Shaping a nanobody against a ProQ/FinO domain protein

The target is a ProQ/FinO domain-containing protein from the Sinorhizobium/Ensifer group, possibly just one domain of it.

Target sequence: MGQKPATTKFSRKNSSPVLAREREVAKTEAINTLLTRSIAILPAKLGDPIRPFALGLWNDIRPLLKPEISVTALRKAMATYVHSRSYQIAVARPGSFRHDINGEPVEPVSDADRLDALKKHESFKEGDGLSRPEPAAPAPLSKTEAIRLSLLRRKETRR

Starting nanobody: EVQLVESGGGLVQAGDSLRLSCTASGRTSSNLNMAWFRQAPGKEREFVSVILRKRGSTDYADSVRGRFSISADSAKNTVYLQMNSLKPEDTAVYYCAVLRPGSAYPLSDLAAYAHWGQGTQVTVSS

A model of the two together, with the target as the first chain:
């Protein structure tokens, strides 16, 4: 008999993670094939979460580059992934944080970086007639809404 | 196996300070990422602060930023919440929690956290 038998409290507390689609998986596969091993921070299949990179993560990935592959190829593959709409959405979310090469959290995304990612996301909408990348599932995870409501506030003072 | 015990709660007057502590015991790592949440009667549990131990980075809810400070004892799996300039609206049960390894949920989201303490009551009278 739990302590919450009373009301069905619907805490709209969660914003679902941004999940990788086919295009993100293709981009991260392009990165992983350049490396001597796959790295855990990159989504490997549909539905894996997109994790923002730690500042300076390049220094951790670069040593894994296969000796026959140019640094330029790695830089391009990484840029293609981090400039994707889904990645920018993941950075822009309220409460987002950055991860090391093993997918472990290391620091929050700064407010400035979240705003920059939001502006880049808006740029995708303005700059193309192409199909926009699909954002994460249609849950209530609009990054702008989340930012404005980032307080997770509980509303009513009922007492 | 991880057990979290909060302490330091109590009754204080508006404007006072209070320091909460949370100790993790059992099968633990020195790099546990820990957070404080709070829940006022009849309200949903809400994020207060988090510390990410690998680099010592912190984050706070806007409602407490500048008044509350989270810190950790590097020799123990203990985190502290220093609460200054307390207001009646800070009255709540305060819970500590451990961030799930590999979580992609926002730091402010309850779903990001696995282990929870039993809570300690903080009451701020006007």
């Amino acid at each position: 008999m739990g302590q919450k038998p009373a009301t069905t409290k619907f805490s709209r507390k969660n914003s679902s993670p941004v999940l990788a689609r086919e295009r993100e998986v293709a981009k991260t596969e392009a990165i992983n094939t350049l490396l001597t091993r796959s790295i855990a921070i990159l989504p490997a299949k549909l539905g894996d979460p997109i994790r923002p990179f730690a500042l300076g993560l390049w220094n951790d990935i670069r040593p894994l580059l296969k000796p026959e592959i140019s640094v330029t190829a790695l830089r391009k593959a990484m840029a293609t992934y981090v400039h994707s709409r889904s990645y920018q959405i993941a950075v822009a979310r309220p409460g987002s944080f950055r991860h090391d090469i093993n997918g472990e959290p290391v620091e929050p995304v700064s407010d400035a970086d979240r705003l920059d990612a939001l502006k880049k996301h808006e740029s995708f909408k303005e700059g193309d007639g192409l199909s926009r990348p699909e954002p994460a599932a249609p849950a209530p995870l609009s990054k702008t809404e989340a930012i404005r409501l980032s307080l997770l506030r509980r509303k009513e003072t009922r007492r | 196996e991880v057990q979290l015990v909060e302490s330091g709660g109590g009754l204080v007057q508006a404007g006072d300070s209070l320091r909460l502590s949370c100790t993790a015991s059992g099968r633990t790592s020195s790099n546990l990422n820990m957070a404080w949440f709070r829940q006022a009667p009849g309200k949903e549990r809400e994020f207060v602060s988090v510390i990410l131990r690998k680099r010592g980075s912190t984050d706070y809810a806007d409602s407490v930023r500048g008044r509350f400070s989270i810190s950790a004892d590097s020799a123990k799996n203990t985190v502290y919440l220093q609460m200054n300039s307390l207001k009646p609206e800070d009255t709540a049960v305060y819970y500590c929690a451990v961030l799930r390894p590999g979580s992609a949920y926002p730091l402010s989201d309850l779903a990001a956290y696995a282990h929870w303490g039993q809570g300690t009551q903080v009451t701020v009278s006007s």

Numbering is sequential along each chain and follows no antibody scheme. The site combines strands and loops: the nanobody's CDR2 lies against target Pro105 to Pro108, while CDR3 reaches target Gly95, Phe97, Arg51 and Ser15 to Pro17. Nothing here is measured; structures and binding effects alike are computational predictions. Each trial modifies the best design so far and is compared with it.

What does the binder substitution Leu110Gln do to predicted binding?

Result: Nothing. The pose shifts, but neither side chain at this CDR3 position keeps a steady contact with the target. Leu110 stays.

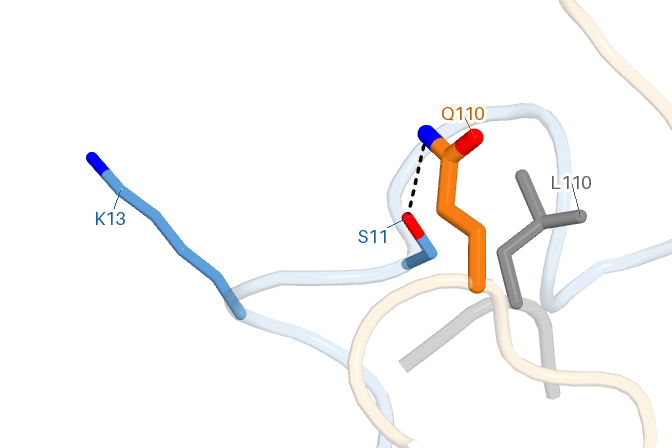
Leu110Gln is shown with target Ser11 and Lys13, the old side chain gray, the new one orange and target residues blue. Only one of the repeated predictions is pictured each time, with dashes for its possible hydrogen bonds; the text goes by what most predictions agree on, which may be fewer bonds.

True or false: Tyr105Arg, in CDR3, would boost affinity?

Result: False; predicted affinity drops. The tyrosine rests against target Ser15, Ser16 and Pro17, whereas the variant cannot be placed reliably. A flat ring probably suits this loop better than a flexible, charged chain.

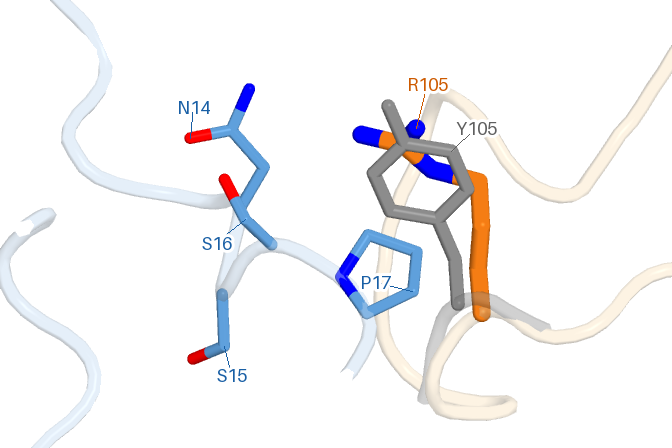
Tyr105Arg is overlaid on the earlier pose beside target Ser15, Ser16 and Pro17.

Are Arg55Glu and Ser57Gly, together in CDR2, likely to strengthen binding?

Result: No, they are predicted to weaken it, and the pose becomes uncertain. Binder Arg55 lies against target Val106 and forms a salt bridge with target Glu107, which the serine also touches. Charge reversal may cause repulsion, though glycine could also loosen the loop.

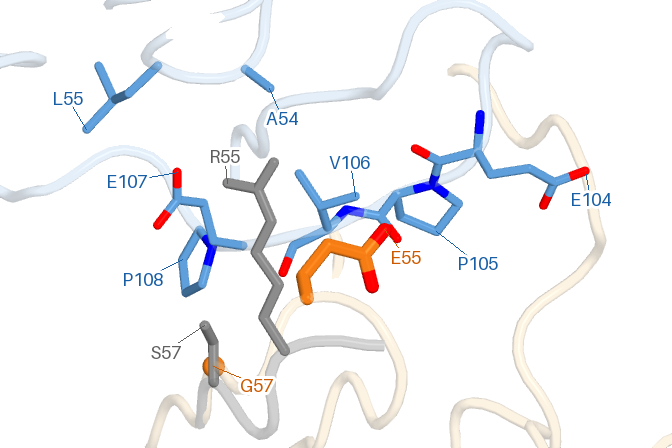
Arg55Glu and Ser57Gly are overlaid on the earlier pose near target Val106 and Glu107.

Which word describes the predicted effect of Gly102Ser with Asp109Gly in CDR3?

Result: Decline. The backbone of binder Gly102 hydrogen-bonds to target Arg51, while binder Asp109 only grazes target Ser15. The variant has no dependable pose. That backbone bond may need glycine's flexibility, but either substitution could be responsible.

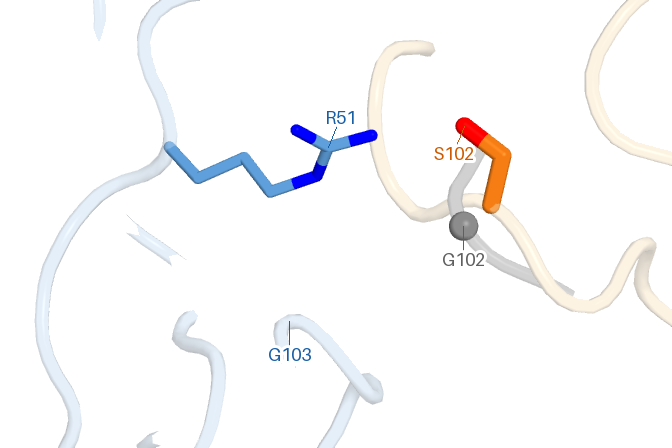
Gly102Ser is overlaid on the earlier pose with target Arg51 and Gly103.

True or false: Thr58Ser in CDR2 plus Gly102Glu in CDR3 would raise affinity?

Result: False; computed affinity falls. The threonine only brushes target Pro108. Glutamate could in principle pair with target Arg51, yet no convincing complex emerges. Glycine may again be missed, although neither trial replaces it alone.

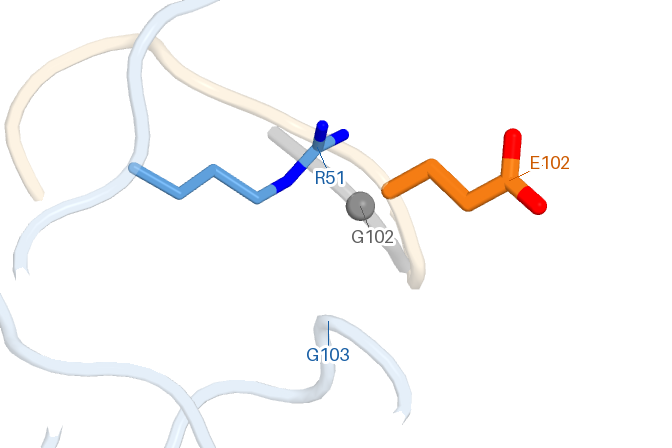
Gly102Glu is shown with target Arg51 and Gly103.

Is Ser103Leu, in CDR3, likely to tighten binding?

Result: No, weaker binding is expected. The serine makes only glancing contact with target Phe97 and His99, and leucine leaves the pose unresolved. Such faint contacts do not explain the loss.

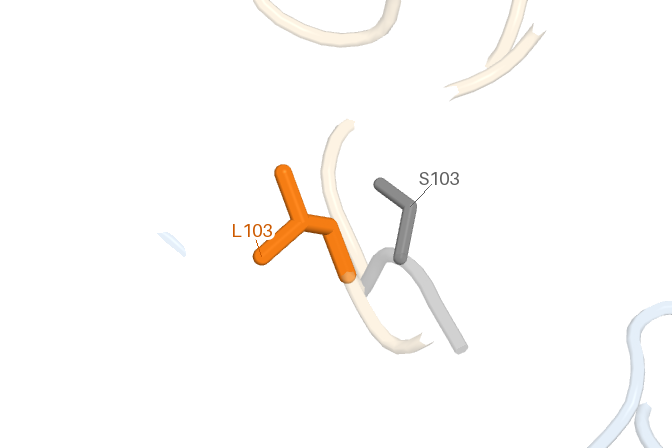
Ser103Leu is shown with no target residue near enough to draw.

What is predicted for Leu107Glu in CDR3?

Result: Decline. The leucine leans on target Phe97, and its backbone hydrogen-bonds to that of target Gly95. The variant finds no reliable placement, plausibly because burying a charge against an aromatic ring is costly.

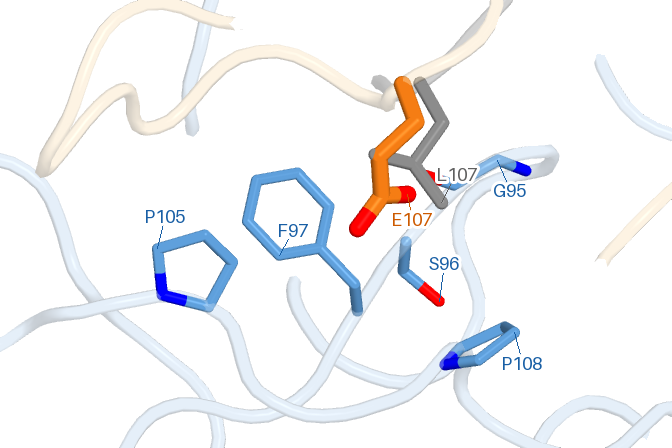
Leu107Glu is overlaid on the earlier pose near target Gly95 and Phe97.

True or false: Leu52Phe in CDR2 with Leu110Pro in CDR3 would boost affinity?

Result: True; predicted affinity rises greatly, and both are carried forward. Binder Leu52 touches target Pro105, Val106 and Glu107; the larger ring keeps these and adds target Phe97 and Pro108. The pose shifts, binder Asn33 and Arg55 gain hydrogen bonds to the backbones of target Pro105 and Leu55 respectively, and binder Leu99 reaches target Phe97. Fuller nonpolar packing is a likely cause, but binder Pro110, though without steady contact, may help by shaping its loop.

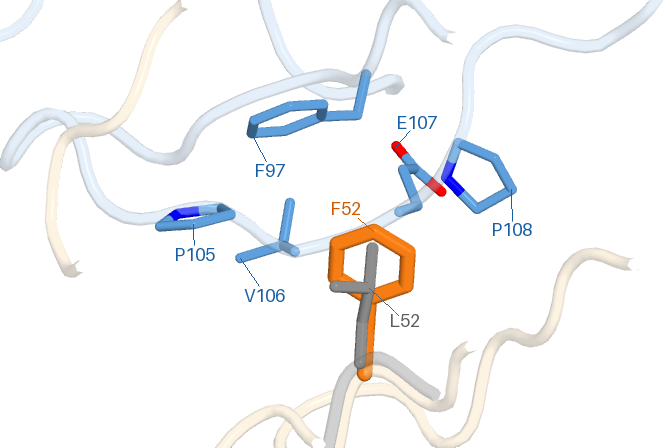
Leu52Phe is shown with target Phe97 and Pro105 to Pro108.

Are Arg55Tyr in CDR2 and Leu99Tyr in CDR3 likely to strengthen binding?

Result: No, modelled binding weakens. In a shifted pose, binder Tyr55 still touches target Val106, now joined by binder Lys54, but lacks arginine's salt bridge to target Glu107 and hydrogen bond to target Leu55. Binder Tyr99 keeps leucine's partners. The lost polar contacts may matter most, though the two effects are not separated.

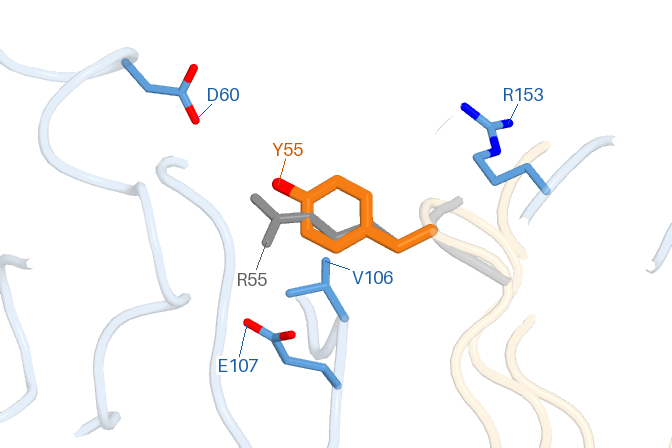
Arg55Tyr is shown near target Val106 and Glu107, with the old binder laid onto the new pose.

What verdict sums up the predicted effect of Leu99Glu?

Result: Decline, and a steep one. The leucine sits against target Phe97 and Pro105, while the glutamate variant has no trustworthy pose. A carboxylate would presumably shed water there with little to compensate.

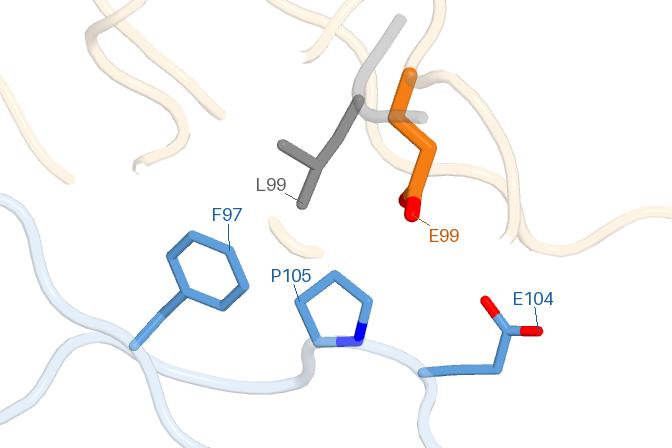
Leu99Glu is shown with target Phe97, Glu104 and Pro105.

True or false: Phe52Lys would increase affinity?

Result: False; predicted affinity falls sharply. The ring spans target Phe97 and Pro105 to Pro108, and with lysine the placement becomes doubtful. A slender, charged chain seems a poor match for this broad, mostly nonpolar patch.

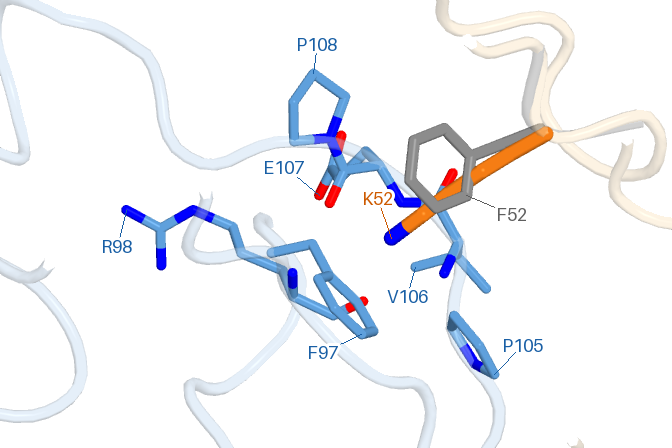
Phe52Lys is overlaid on the earlier pose with target Phe97 and Pro105 to Pro108.

Is Leu107Phe likely to strengthen binding?

Result: Yes, stronger binding is predicted, and the substitution is kept. Phenylalanine preserves the backbone bond to target Gly95 and the packing against target Gly95 and Phe97, and adds target Ser96 and Pro108. The wider coverage apparently outweighs the loss of binder Asn33's hydrogen bond.

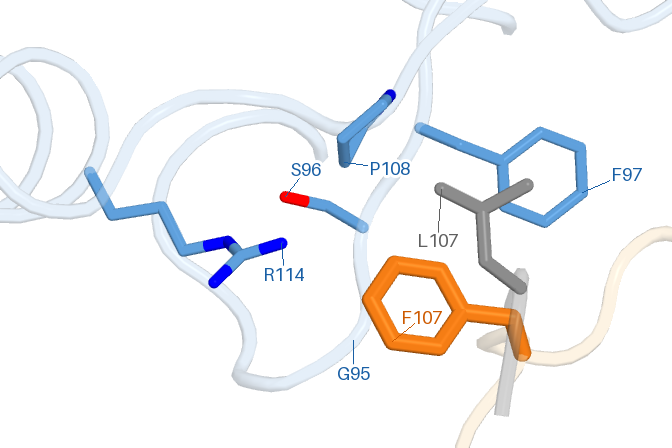
Leu107Phe is shown with target Gly95, Ser96, Phe97 and Pro108.

What change in binding is predicted for Pro101Ser in CDR3?

Result: None. Proline has no lasting contact, whereas serine hydrogen-bonds to target Glu104, and binder Tyr105 picks up target Ser15. The new bond may merely replace one with water. Proline stays.

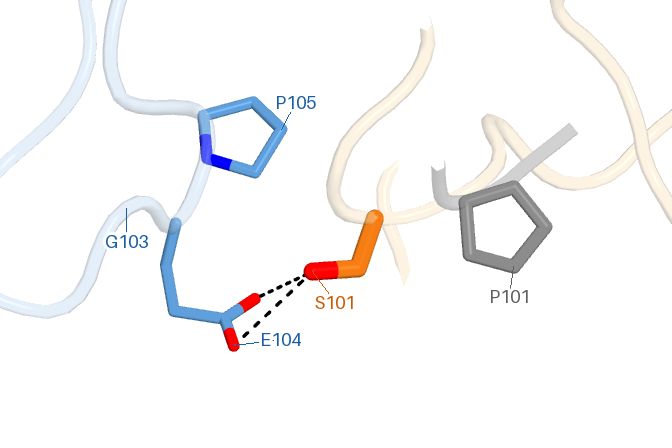
Pro101Ser is shown with target Gly103, Glu104 and Pro105.

True or false: Phe52Tyr with Ser57Ala would boost affinity?

Result: False; computed affinity drops a long way, with no settled pose. The added hydroxyl may fit badly where phenylalanine meets target Phe97 and Pro105 to Pro108, or the serine's contact with target Glu107 may be missed. This trial cannot say which.

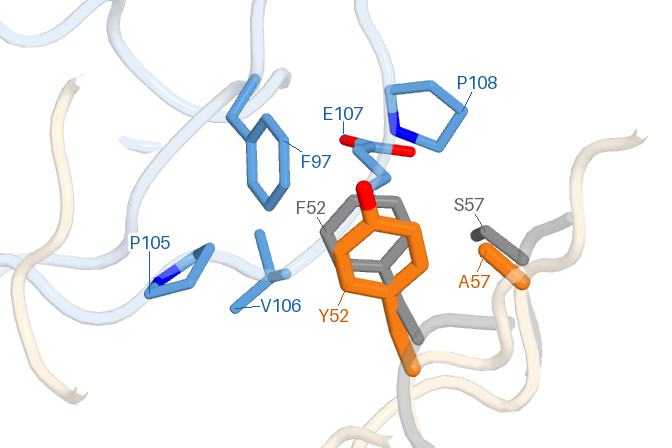
Phe52Tyr and Ser57Ala are shown with target Phe97 and Pro105 to Pro108.

Is Asn33Ile, in CDR1, likely to tighten binding?

Result: Yes, modelled binding improves, and isoleucine is carried forward. By now the asparagine scarcely reaches target Pro105, whereas isoleucine settles against it. A branched hydrocarbon probably suits the proline ring better than an amide does.

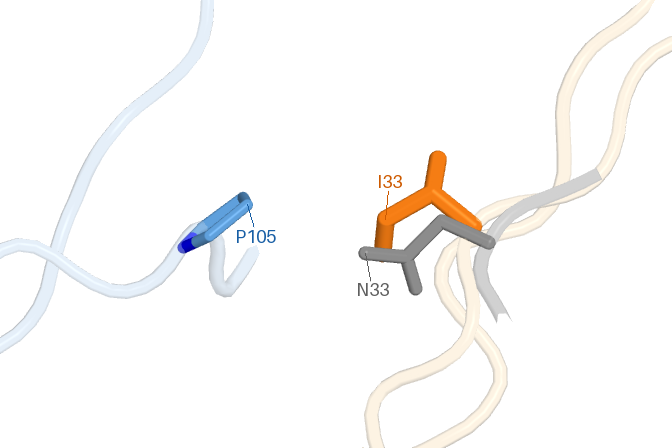
Asn33Ile is shown with target Pro105.

Which word captures the predicted consequence of Tyr105Phe?

Result: Decline. Tyrosine touches target Pro17, and phenylalanine touches both that residue and target Ser15, so the contacts do not account for it. The hydroxyl appears to matter, and tyrosine stays.

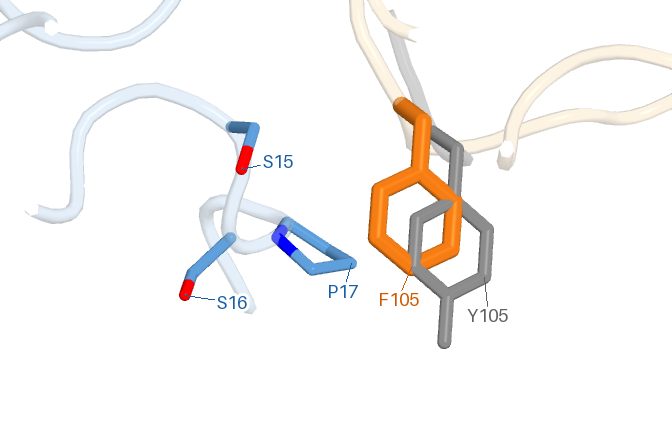
Tyr105Phe is shown with target Ser15, Ser16 and Pro17.

True or false: Ser108Leu, in CDR3, would raise affinity?

Result: False; expected affinity stays about level. Serine's hydrogen bond to the backbone of target Pro94 gives way to packing against target Pro94 and Gly95. The trade seems even, and serine is retained.

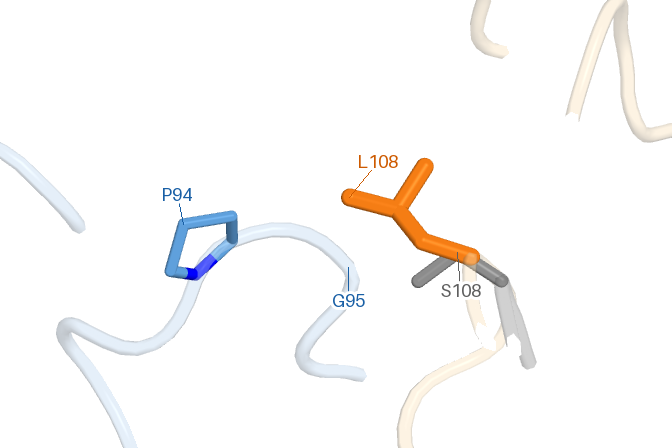
Ser108Leu is shown with target Pro94 and Gly95.

Is Phe107Leu likely to strengthen binding now that binder Ile33 is present?

Result: No, it is predicted to weaken it. Leucine keeps target Gly95 and Phe97 but gives up target Ser96 and Pro108. A new hydrogen bond from binder Ser103's backbone to target Arg51 apparently cannot make up for the ring.

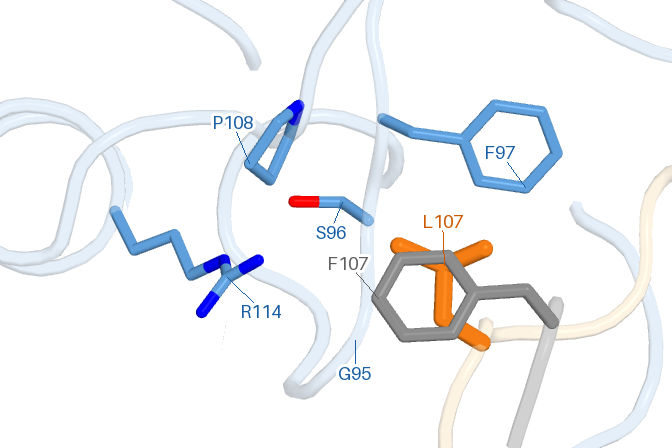
Phe107Leu is shown with target Gly95, Ser96, Phe97 and Pro108.

The best design overall carries Asn33Ile, Leu52Phe, Leu107Phe and Leu110Pro. It is predicted to bind far better than the start, and its interface is modelled with confidence.

Final nanobody: EVQLVESGGGLVQAGDSLRLSCTASGRTSSNLIMAWFRQAPGKEREFVSVIFRKRGSTDYADSVRGRFSISADSAKNTVYLQMNSLKPEDTAVYYCAVLRPGSAYPFSDPAAYAHWGQGTQVTVSS

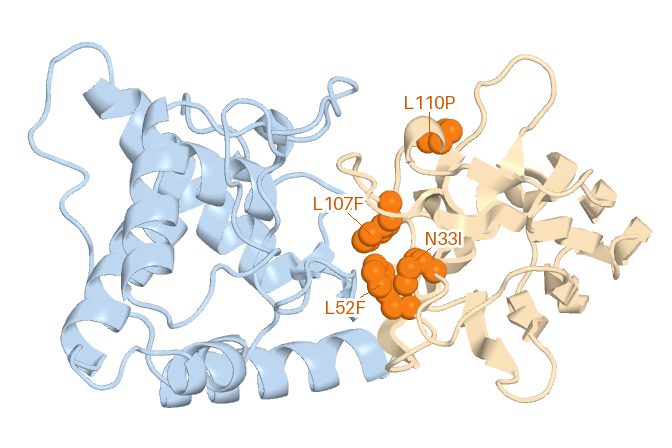
The whole final complex shows the target in pale blue and the binder in pale orange, with changed side chains as orange spheres.

So what does this target want from a binder? The predictions favor nonpolar coverage of target Phe97, Pro105 and Pro108, supplied by phenylalanines at binder positions 52 and 107 and aliphatic side chains at 33 and 99. They also favor keeping binder Tyr105 against target Pro17, a small serine at binder position 103 and, less certainly, binder Gly102, Arg55 and Ser57. In the model, backbone hydrogen bonds tie CDR3 to target Arg51, Arg93 and Gly95, while binder Asp59 and Arg65 form salt bridges with target Arg114 and Asp111, pairings that no trial probes.

The predictions disfavor the charged side chains tried at binder positions 52, 99, 105 and 107, and they caution against treating tyrosine and phenylalanine as interchangeable. Extra contacts alone are not enough, as Pro101Ser and Tyr105Phe suggest; the predicted gains come with fuller packing on the target's nonpolar patch.